# Which substitutions suit a minibinder against FliS?

A lone tryptophan lies among leucines and isoleucines in the largely helical binding site on FliS, a flagellar secretion chaperone from Bacillota.

Target sequence: MFKENNPYKRYRQTQVETAGPLELIIMLYDGAIRFCNQAKLAIEEKNLNQANQMLQRAQDIIDELNINLNMEAGEIAVNLRSLYQFISTKLVEANIKKDLTLLNQMIALLTDLRSSWVELQSSQKQVASVGE

Starting minibinder, 83 residues: MAEEVRRQLRERAGDPNAAEIIYNVEAIYENLLRGKKPVRSPLRRGFYEKLLKTDDPEERVEIYRQMIVNGLASPEELEAELQ

Computed backbone of the complex, before any changes:
Amino acid sequence: MFKENNPYKRYRQTQVETAGPLELIIMLYDGAIRFCNQAKLAIEEKNLNQANQMLQRAQDIIDELNINLNMEAGEIAVNLRSLYQFISTKLVEANIKKDLTLLNQMIALLTDLRSSWVELQSSQKQVASVGE
Amino acid sequence: MAEEVRRQLRERAGDPNAAEIIYNVEAIYENLLRGKKPVRSPLRRGFYEKLLKTDDPEERVEIYRQMIVNGLASPEELEAELQ
């Protein structure tokens, strides 16, 4: 009942083991955005089973981000939880309705949030370079 | 609200531990490495796990039928599975 020796799962585990903390968060955003885009394509092609699978995987990633927030971090954690709850709710609605407009809005929101994390990552790398 | 998060992250630009402060990063690593996944609804998780384990069209159709009975999927999703 343990492990399935799935090459994709093993490959993904190797990437996670080598990622820094900030890189890990950005990777999760990338995964969620990728699954949302794959769902969008599936809806356009009328492959609704694939669309459902991809949106469920995107929701799993959003849930991972949400459940692992450290609420002792204060208002930023509260705001992130609110955003993740909103996104999760809207992804469910988009999946039920096959609503491409709503799905595109959630992709845009996730992309905007991702860019904020990337901006932070760039600032920290820039500081490290100057310190050399 | 997203604008507020961006502002709050910019305030942490000089903090190398921002991700570790905001998230329990070790729990995320453990969930991904050990196959543990967050579950908001045990029933929904159970159906998704079954769907993940099989590509057999007939088995997937039955899983979707059960999801519909439990209010977790729509008839349109079952119709798509039958194509």

That tryptophan, Trp117, meets binder residues Leu9, Ile22 and Tyr23. Every structure and binding outcome here is predicted by computation, and none is measured. Each mutant is compared with its parent, the best design so far.

## 1. R44P

What does proline do in place of Arg44, in the binder's fourth helix?

Result: The mutant scores level with the parent, which stays. Neither residue holds a steady contact with FliS. The binder shifts, and its Pro38 leaves target Glu64.

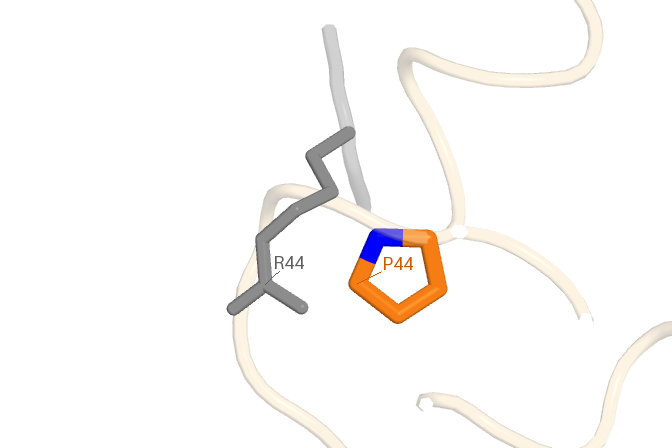
R44P, with no target residue near enough to draw; close-ups show old side chains in gray, new ones in orange and target residues in blue. Only one of the repeated predictions is pictured each time, with dashes for its possible hydrogen bonds; the text goes by what most predictions agree on, which may be fewer bonds.

## 2. Y48Q

How does glutamine compare with Tyr48 on the same helix?

Result: Y48Q is predicted to strengthen binding and is carried forward. Tyrosine has no steady partner, whereas glutamine hydrogen-bonds to target Gln59 and Asn95 and rests against Gln56, Val92 and Ile96. Binder Arg44 also gains contacts with target Gln59 and Asp60. An amide, able to both donate and accept hydrogen bonds, seems well matched to this partly polar patch.

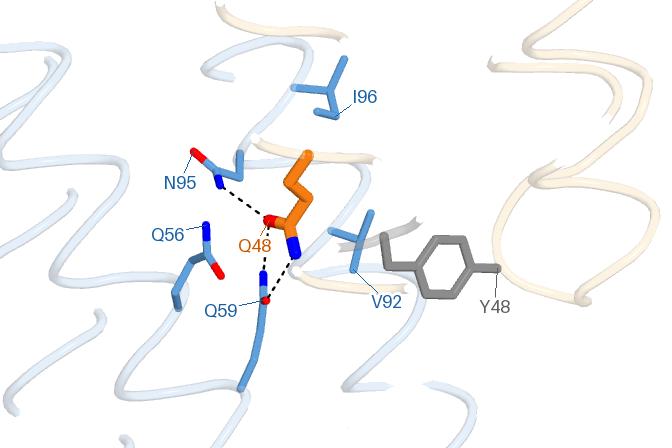
Y48Q with target Gln56, Gln59, Val92, Asn95 and Ile96.

## 3. S41H

What if Ser41, also in helix 4, becomes histidine?

Result: Predicted binding is about the same, and serine stays. Histidine lies against target Asp63, which serine only grazes. A new salt bridge from binder Arg40 to target Glu64 may offset the hydrogen bond lost between binder Glu49 and target Gln56.

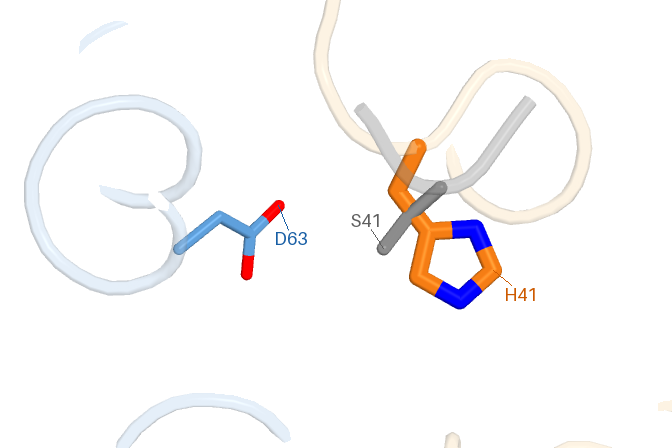
S41H beside target Asp63.

## 4. I22A

What happens when Ile22 in helix 2 becomes alanine?

Result: This mutant is predicted to bind more weakly. The backbone hydrogen bond with target Asn70 survives, but packing against Ile76 and Trp117 disappears. A methyl group is probably too short to cover these hydrophobic residues.

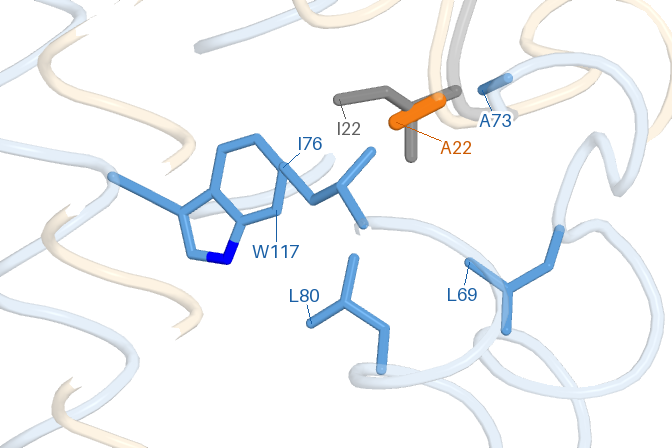
I22A with target Leu69, Ala73, Ile76, Leu80 and Trp117.

## 5. R6K, Q48Y, G71L

How do lysine at 6 in helix 1, tyrosine at 48 and leucine at loop position 71 fare together?

Result: They score below the parent. Lys6 keeps arginine's salt bridge to target Asp112 but loses Ser115, Ser116 and Glu119. In a shifted pose, Tyr48 trades glutamine's partners for target Glu64 and Ile67, while Leu71 reaches target Arg57, Asp60, Ile61 and Glu64. Undoing Y48Q plausibly contributes, though the effects are not separated.

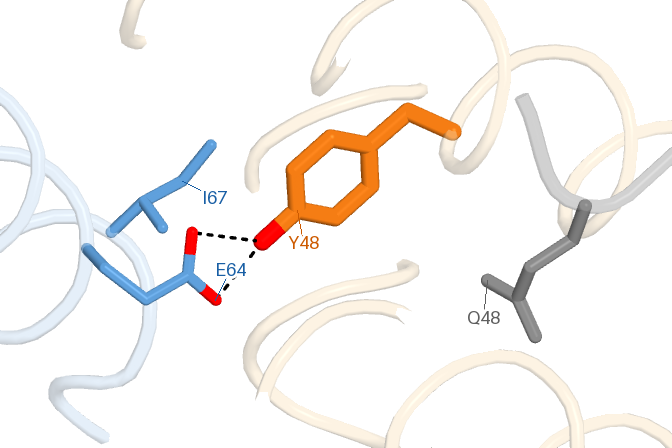
Q48Y with target Glu64 and Ile67.

## 6. N31Q, R40Y, Q48E

What about glutamine at 31 in helix 3, with tyrosine at 40 and glutamate at 48 in helix 4?

Result: The combination is predicted to weaken binding. Gln31 still touches target Glu64 but lacks asparagine's hydrogen bond, and Tyr40 gains target Ile67. The pose moves, Glu48 has no steady partner, and binder Arg44 loses target Gln59 and Asp60. Glutamate's inability to donate hydrogen bonds may be one cause.

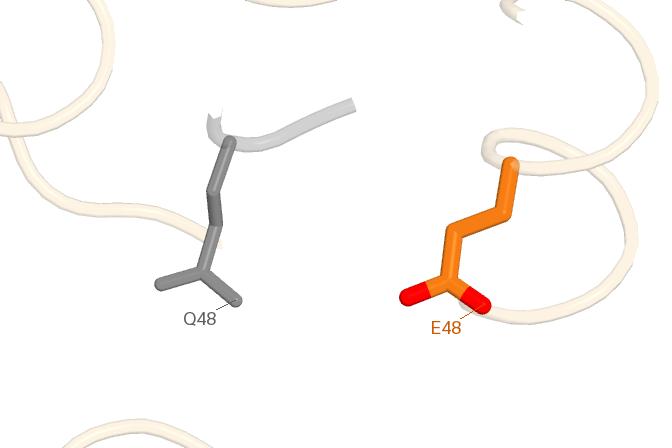
Q48E, with no target residue within drawing range.

## 7. E20M, I22A, G71Y

What follows from methionine at 20 and alanine at 22 in helix 2, plus tyrosine at 71?

Result: The mutant scores far below the parent. It cannot be placed reliably on FliS, so its contacts are unknown. In the parent, Glu20 touches target Pro21 and Gly71 skims target Thr89. I22A alone costs less, suggesting that the other substitutions add to the loss.

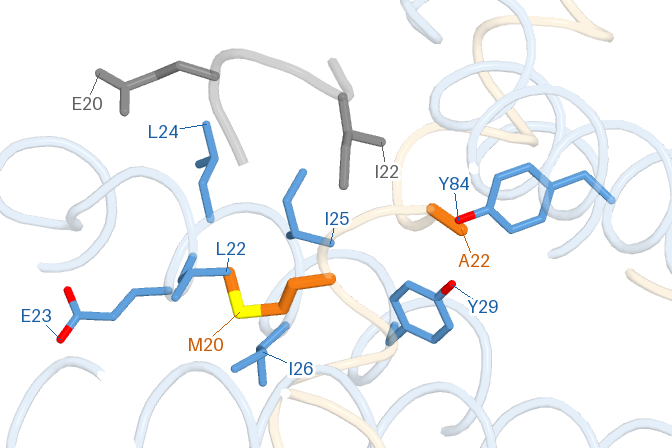
I22A and E20M laid onto the parent's pose, with target residues including Leu22, Ile25 and Tyr84.

## 8. N24S

Does serine in place of loop residue Asn24 make a difference?

Result: Predicted binding is essentially unchanged, and the parent stays. Both residues hydrogen-bond to target Asn68 backbone to backbone, which probably explains the tolerance.

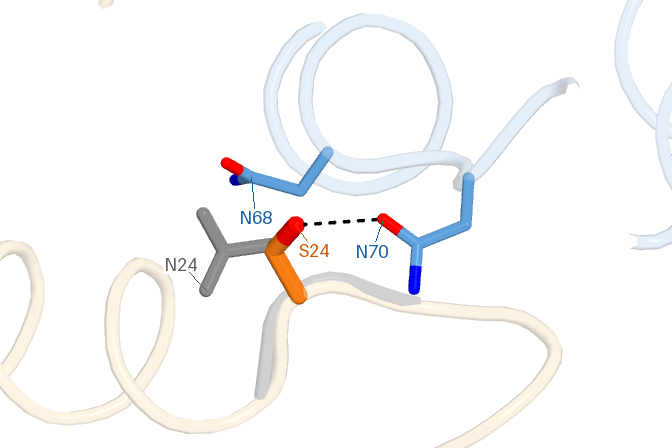
N24S with target Asn68 and Asn70.

## 9. L52E

How does glutamate fare in place of Leu52 in helix 4?

Result: Weaker binding is predicted. Leucine sits against target Asn52 and Ile96, while glutamate makes no lasting contact, and binder Arg44 and Gln48 lose contacts too. A charged group likely suits the nonpolar Ile96 poorly.

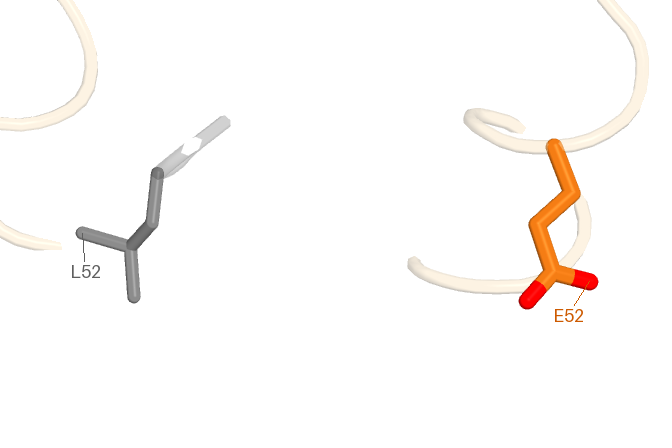
L52E, with no target residue close enough to show.

## 10. V25K

What if Val25 in helix 3 becomes lysine?

Result: The mutant is predicted to bind far more weakly. Both side chains touch target Pro21, but several helix 4 contacts disappear. The cost may come from fitting a long, charged side chain where compact, nonpolar valine sits.

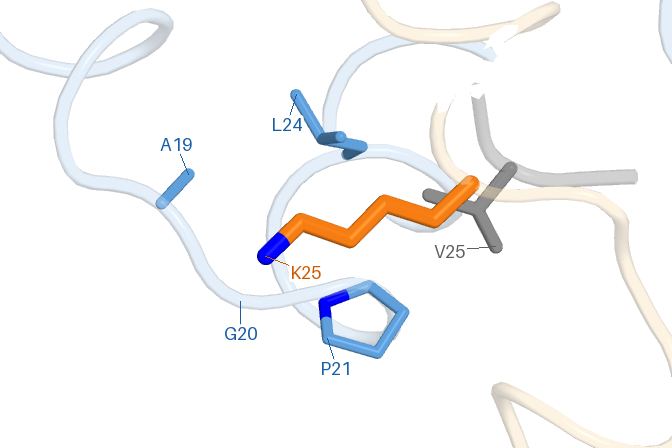
V25K with target Ala19, Gly20, Pro21 and Leu24.

## 11. E49L

What does leucine do in place of Glu49 in helix 4?

Result: It scores below the parent. Hydrogen bonds to target Asn52 and Gln56 give way to packing against Val92 and Ile96, and binder Arg44 loses target Gln59 and Asp60. The polar links appear to be worth more than the new hydrophobic contact.

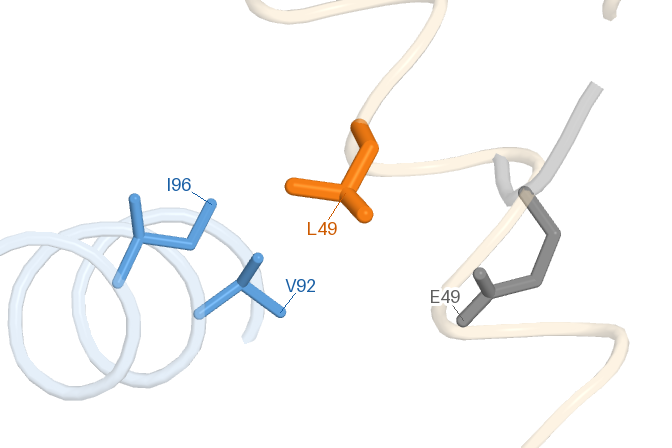
E49L with target Val92 and Ile96.

## 12. L32Y

How does tyrosine compare with Leu32 in helix 3?

Result: This mutant is predicted to bind more tightly and becomes the parent. Leucine touches target Val16, whereas tyrosine lies against Leu28, perhaps because its longer, flat side chain reaches that nonpolar surface better. Binder Gln48 also adds a hydrogen bond to target Gln56.

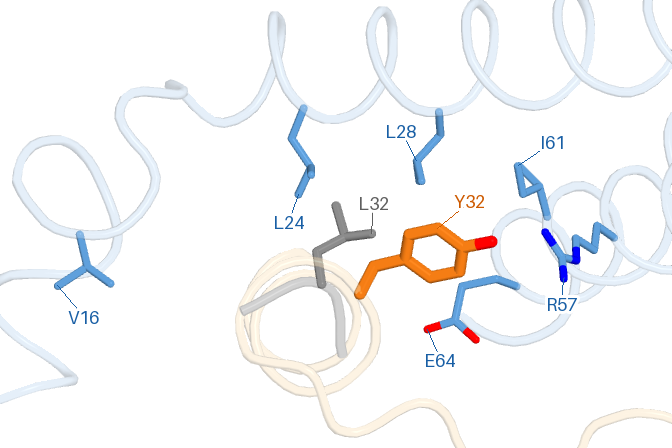
L32Y with target Val16, Leu24, Leu28, Arg57, Ile61 and Glu64.

## 13. Y23L

What happens when loop residue Tyr23 becomes leucine?

Result: Y23L is predicted to weaken binding. Leucine retains the contacts with target Ile25, Leu65, Leu69 and Trp117 but cannot hydrogen-bond to Tyr84, and helix 3 loses contacts as well. This hydrophobic pocket seems to prefer a ring with a polar tip.

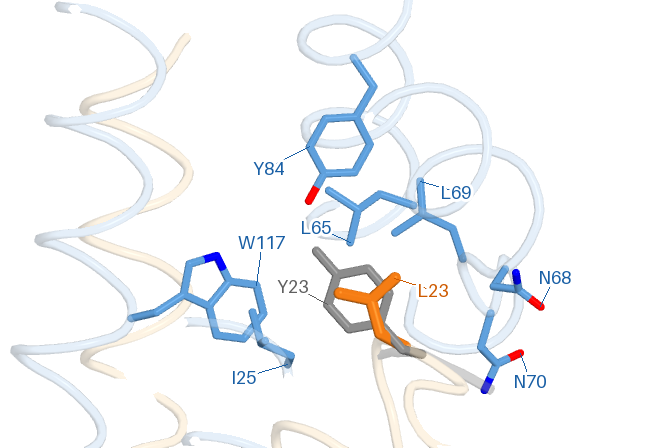
Y23L with target residues including Ile25, Leu65, Tyr84 and Trp117.

## 14. Q8L

And leucine in place of Gln8, in helix 1?

Result: The mutant scores below the parent. Leucine keeps contact with target Ile76 and adds Glu75 but gives up the hydrogen bond to Asn79, a likely source of the loss. Binder Arg44 also exchanges its bonds to target Gln59 and Asp60 for one to Ser88.

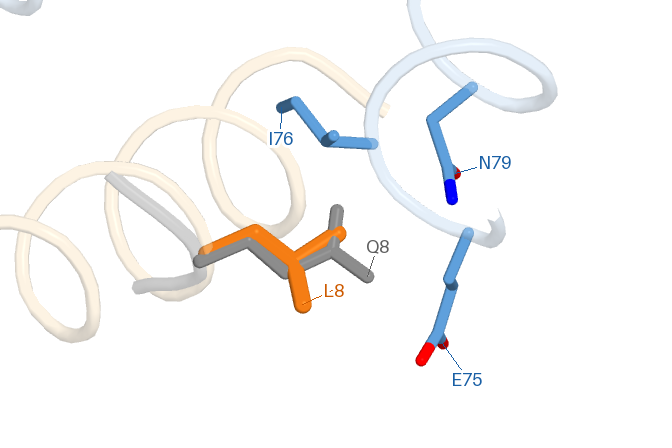
Q8L with target Glu75, Ile76 and Asn79.

## 15. V25A

What does alanine do in place of Val25?

Result: Much weaker binding is predicted. Alanine still touches target Pro21, so the direct contact does not explain the drop, though binder Tyr29 and Leu33 lose their links to target Ala19 and Glu17, respectively. Taken with V25K, this suggests that valine's size and branched shape help seat helix 3.

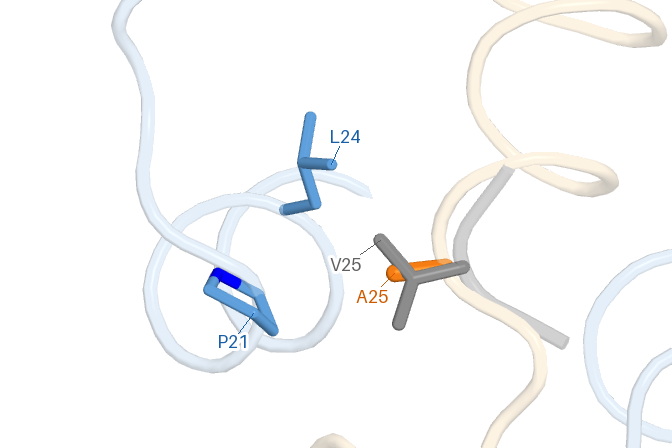
V25A with target Pro21 and Leu24.

## 16. Y64W, L72F, E77D

What comes of tryptophan at 64 in helix 5, phenylalanine at loop position 72 and aspartate at 77 in helix 6?

Result: The mutant scores above the parent, and all three substitutions are carried forward. Trp64 rests on target Ile96, which tyrosine only brushes. Phe72, like leucine, hardly reaches target Thr89 and Val92. Asp77 no longer presses against target Glu93, though their negative charges remain close. Binder Lys37 and Ser41 gain bonds to target Asp60. No single substitution can be credited.

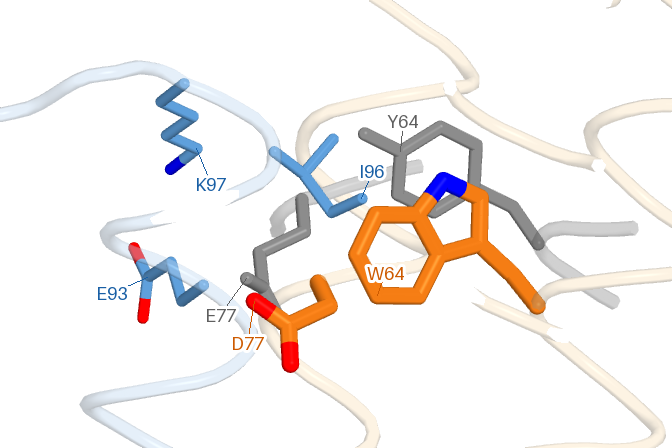
E77D and Y64W with target Glu93, Ile96 and Lys97.

## 17. R12Y, Y23L, W64F

How do tyrosine at 12 in helix 1, leucine at 23 and phenylalanine at 64 combine?

Result: Together they are predicted to weaken binding. Tyr12 swaps arginine's hydrogen bond to the backbone of target Ala73 for packing against Ile76 and Leu120. Leu23 again loses target Tyr84, while Phe64 keeps target Ile96. Y23L, unfavorable alone, probably contributes.

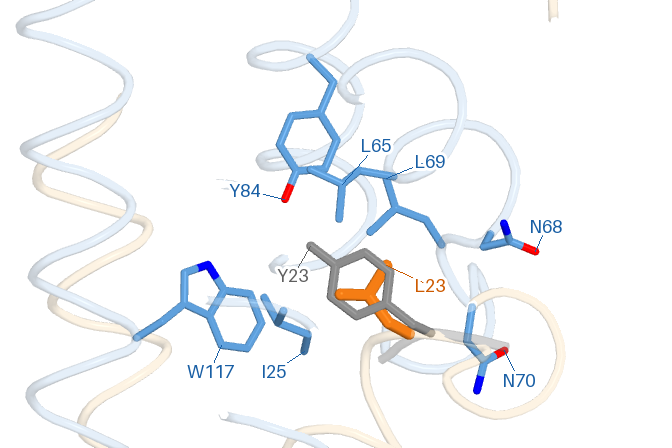
Y23L in this mutant, with target residues including Leu69, Tyr84 and Trp117.

## What does FliS want from a binder?

The best design is mutant 16, carrying L32Y, Y48Q, Y64W, L72F and E77D. It scores far above the starting design, and its interface is predicted with confidence.

Final sequence: MAEEVRRQLRERAGDPNAAEIIYNVEAIYENYLRGKKPVRSPLRRGFQEKLLKTDDPEERVEIWRQMIVNGFASPEDLEAELQ

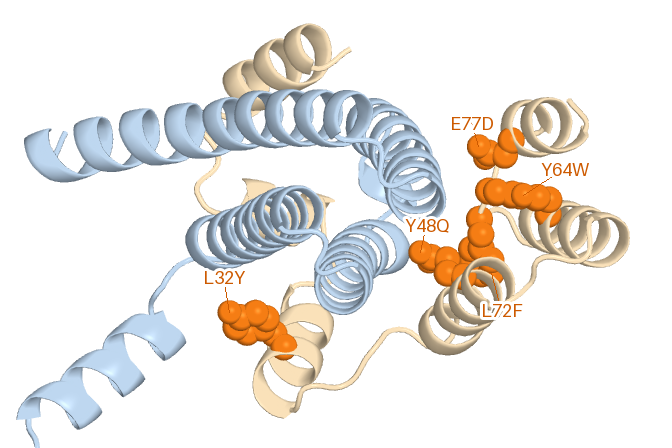
The final complex, with FliS pale blue, the binder pale orange and the substituted side chains as orange spheres.

The predictions favor a hydrophobic center, with binder Ile22 and Tyr23 against target Trp117 and the tyrosine hydroxyl bonded to target Tyr84. Nearby, they favor valine at binder position 25 on target Pro21, and tyrosine at 32 on target Leu28.

Along helix 4, they favor a neutral amide at 48 for target Gln59 and Asn95, a hydrogen-bonding glutamate at 49, and nonpolar leucine at 52 beside target Ile96. In helix 1, glutamine at 8 suits target Asn79. Binder positions 24 and 41 tolerate the substitutions tried.

The predictions argue most strongly against lysine or alanine at binder position 25. They also disfavor trimming 22 or 23, putting a negative charge at 52, and trading the hydrogen bonds at 8 or 49 for leucine's packing.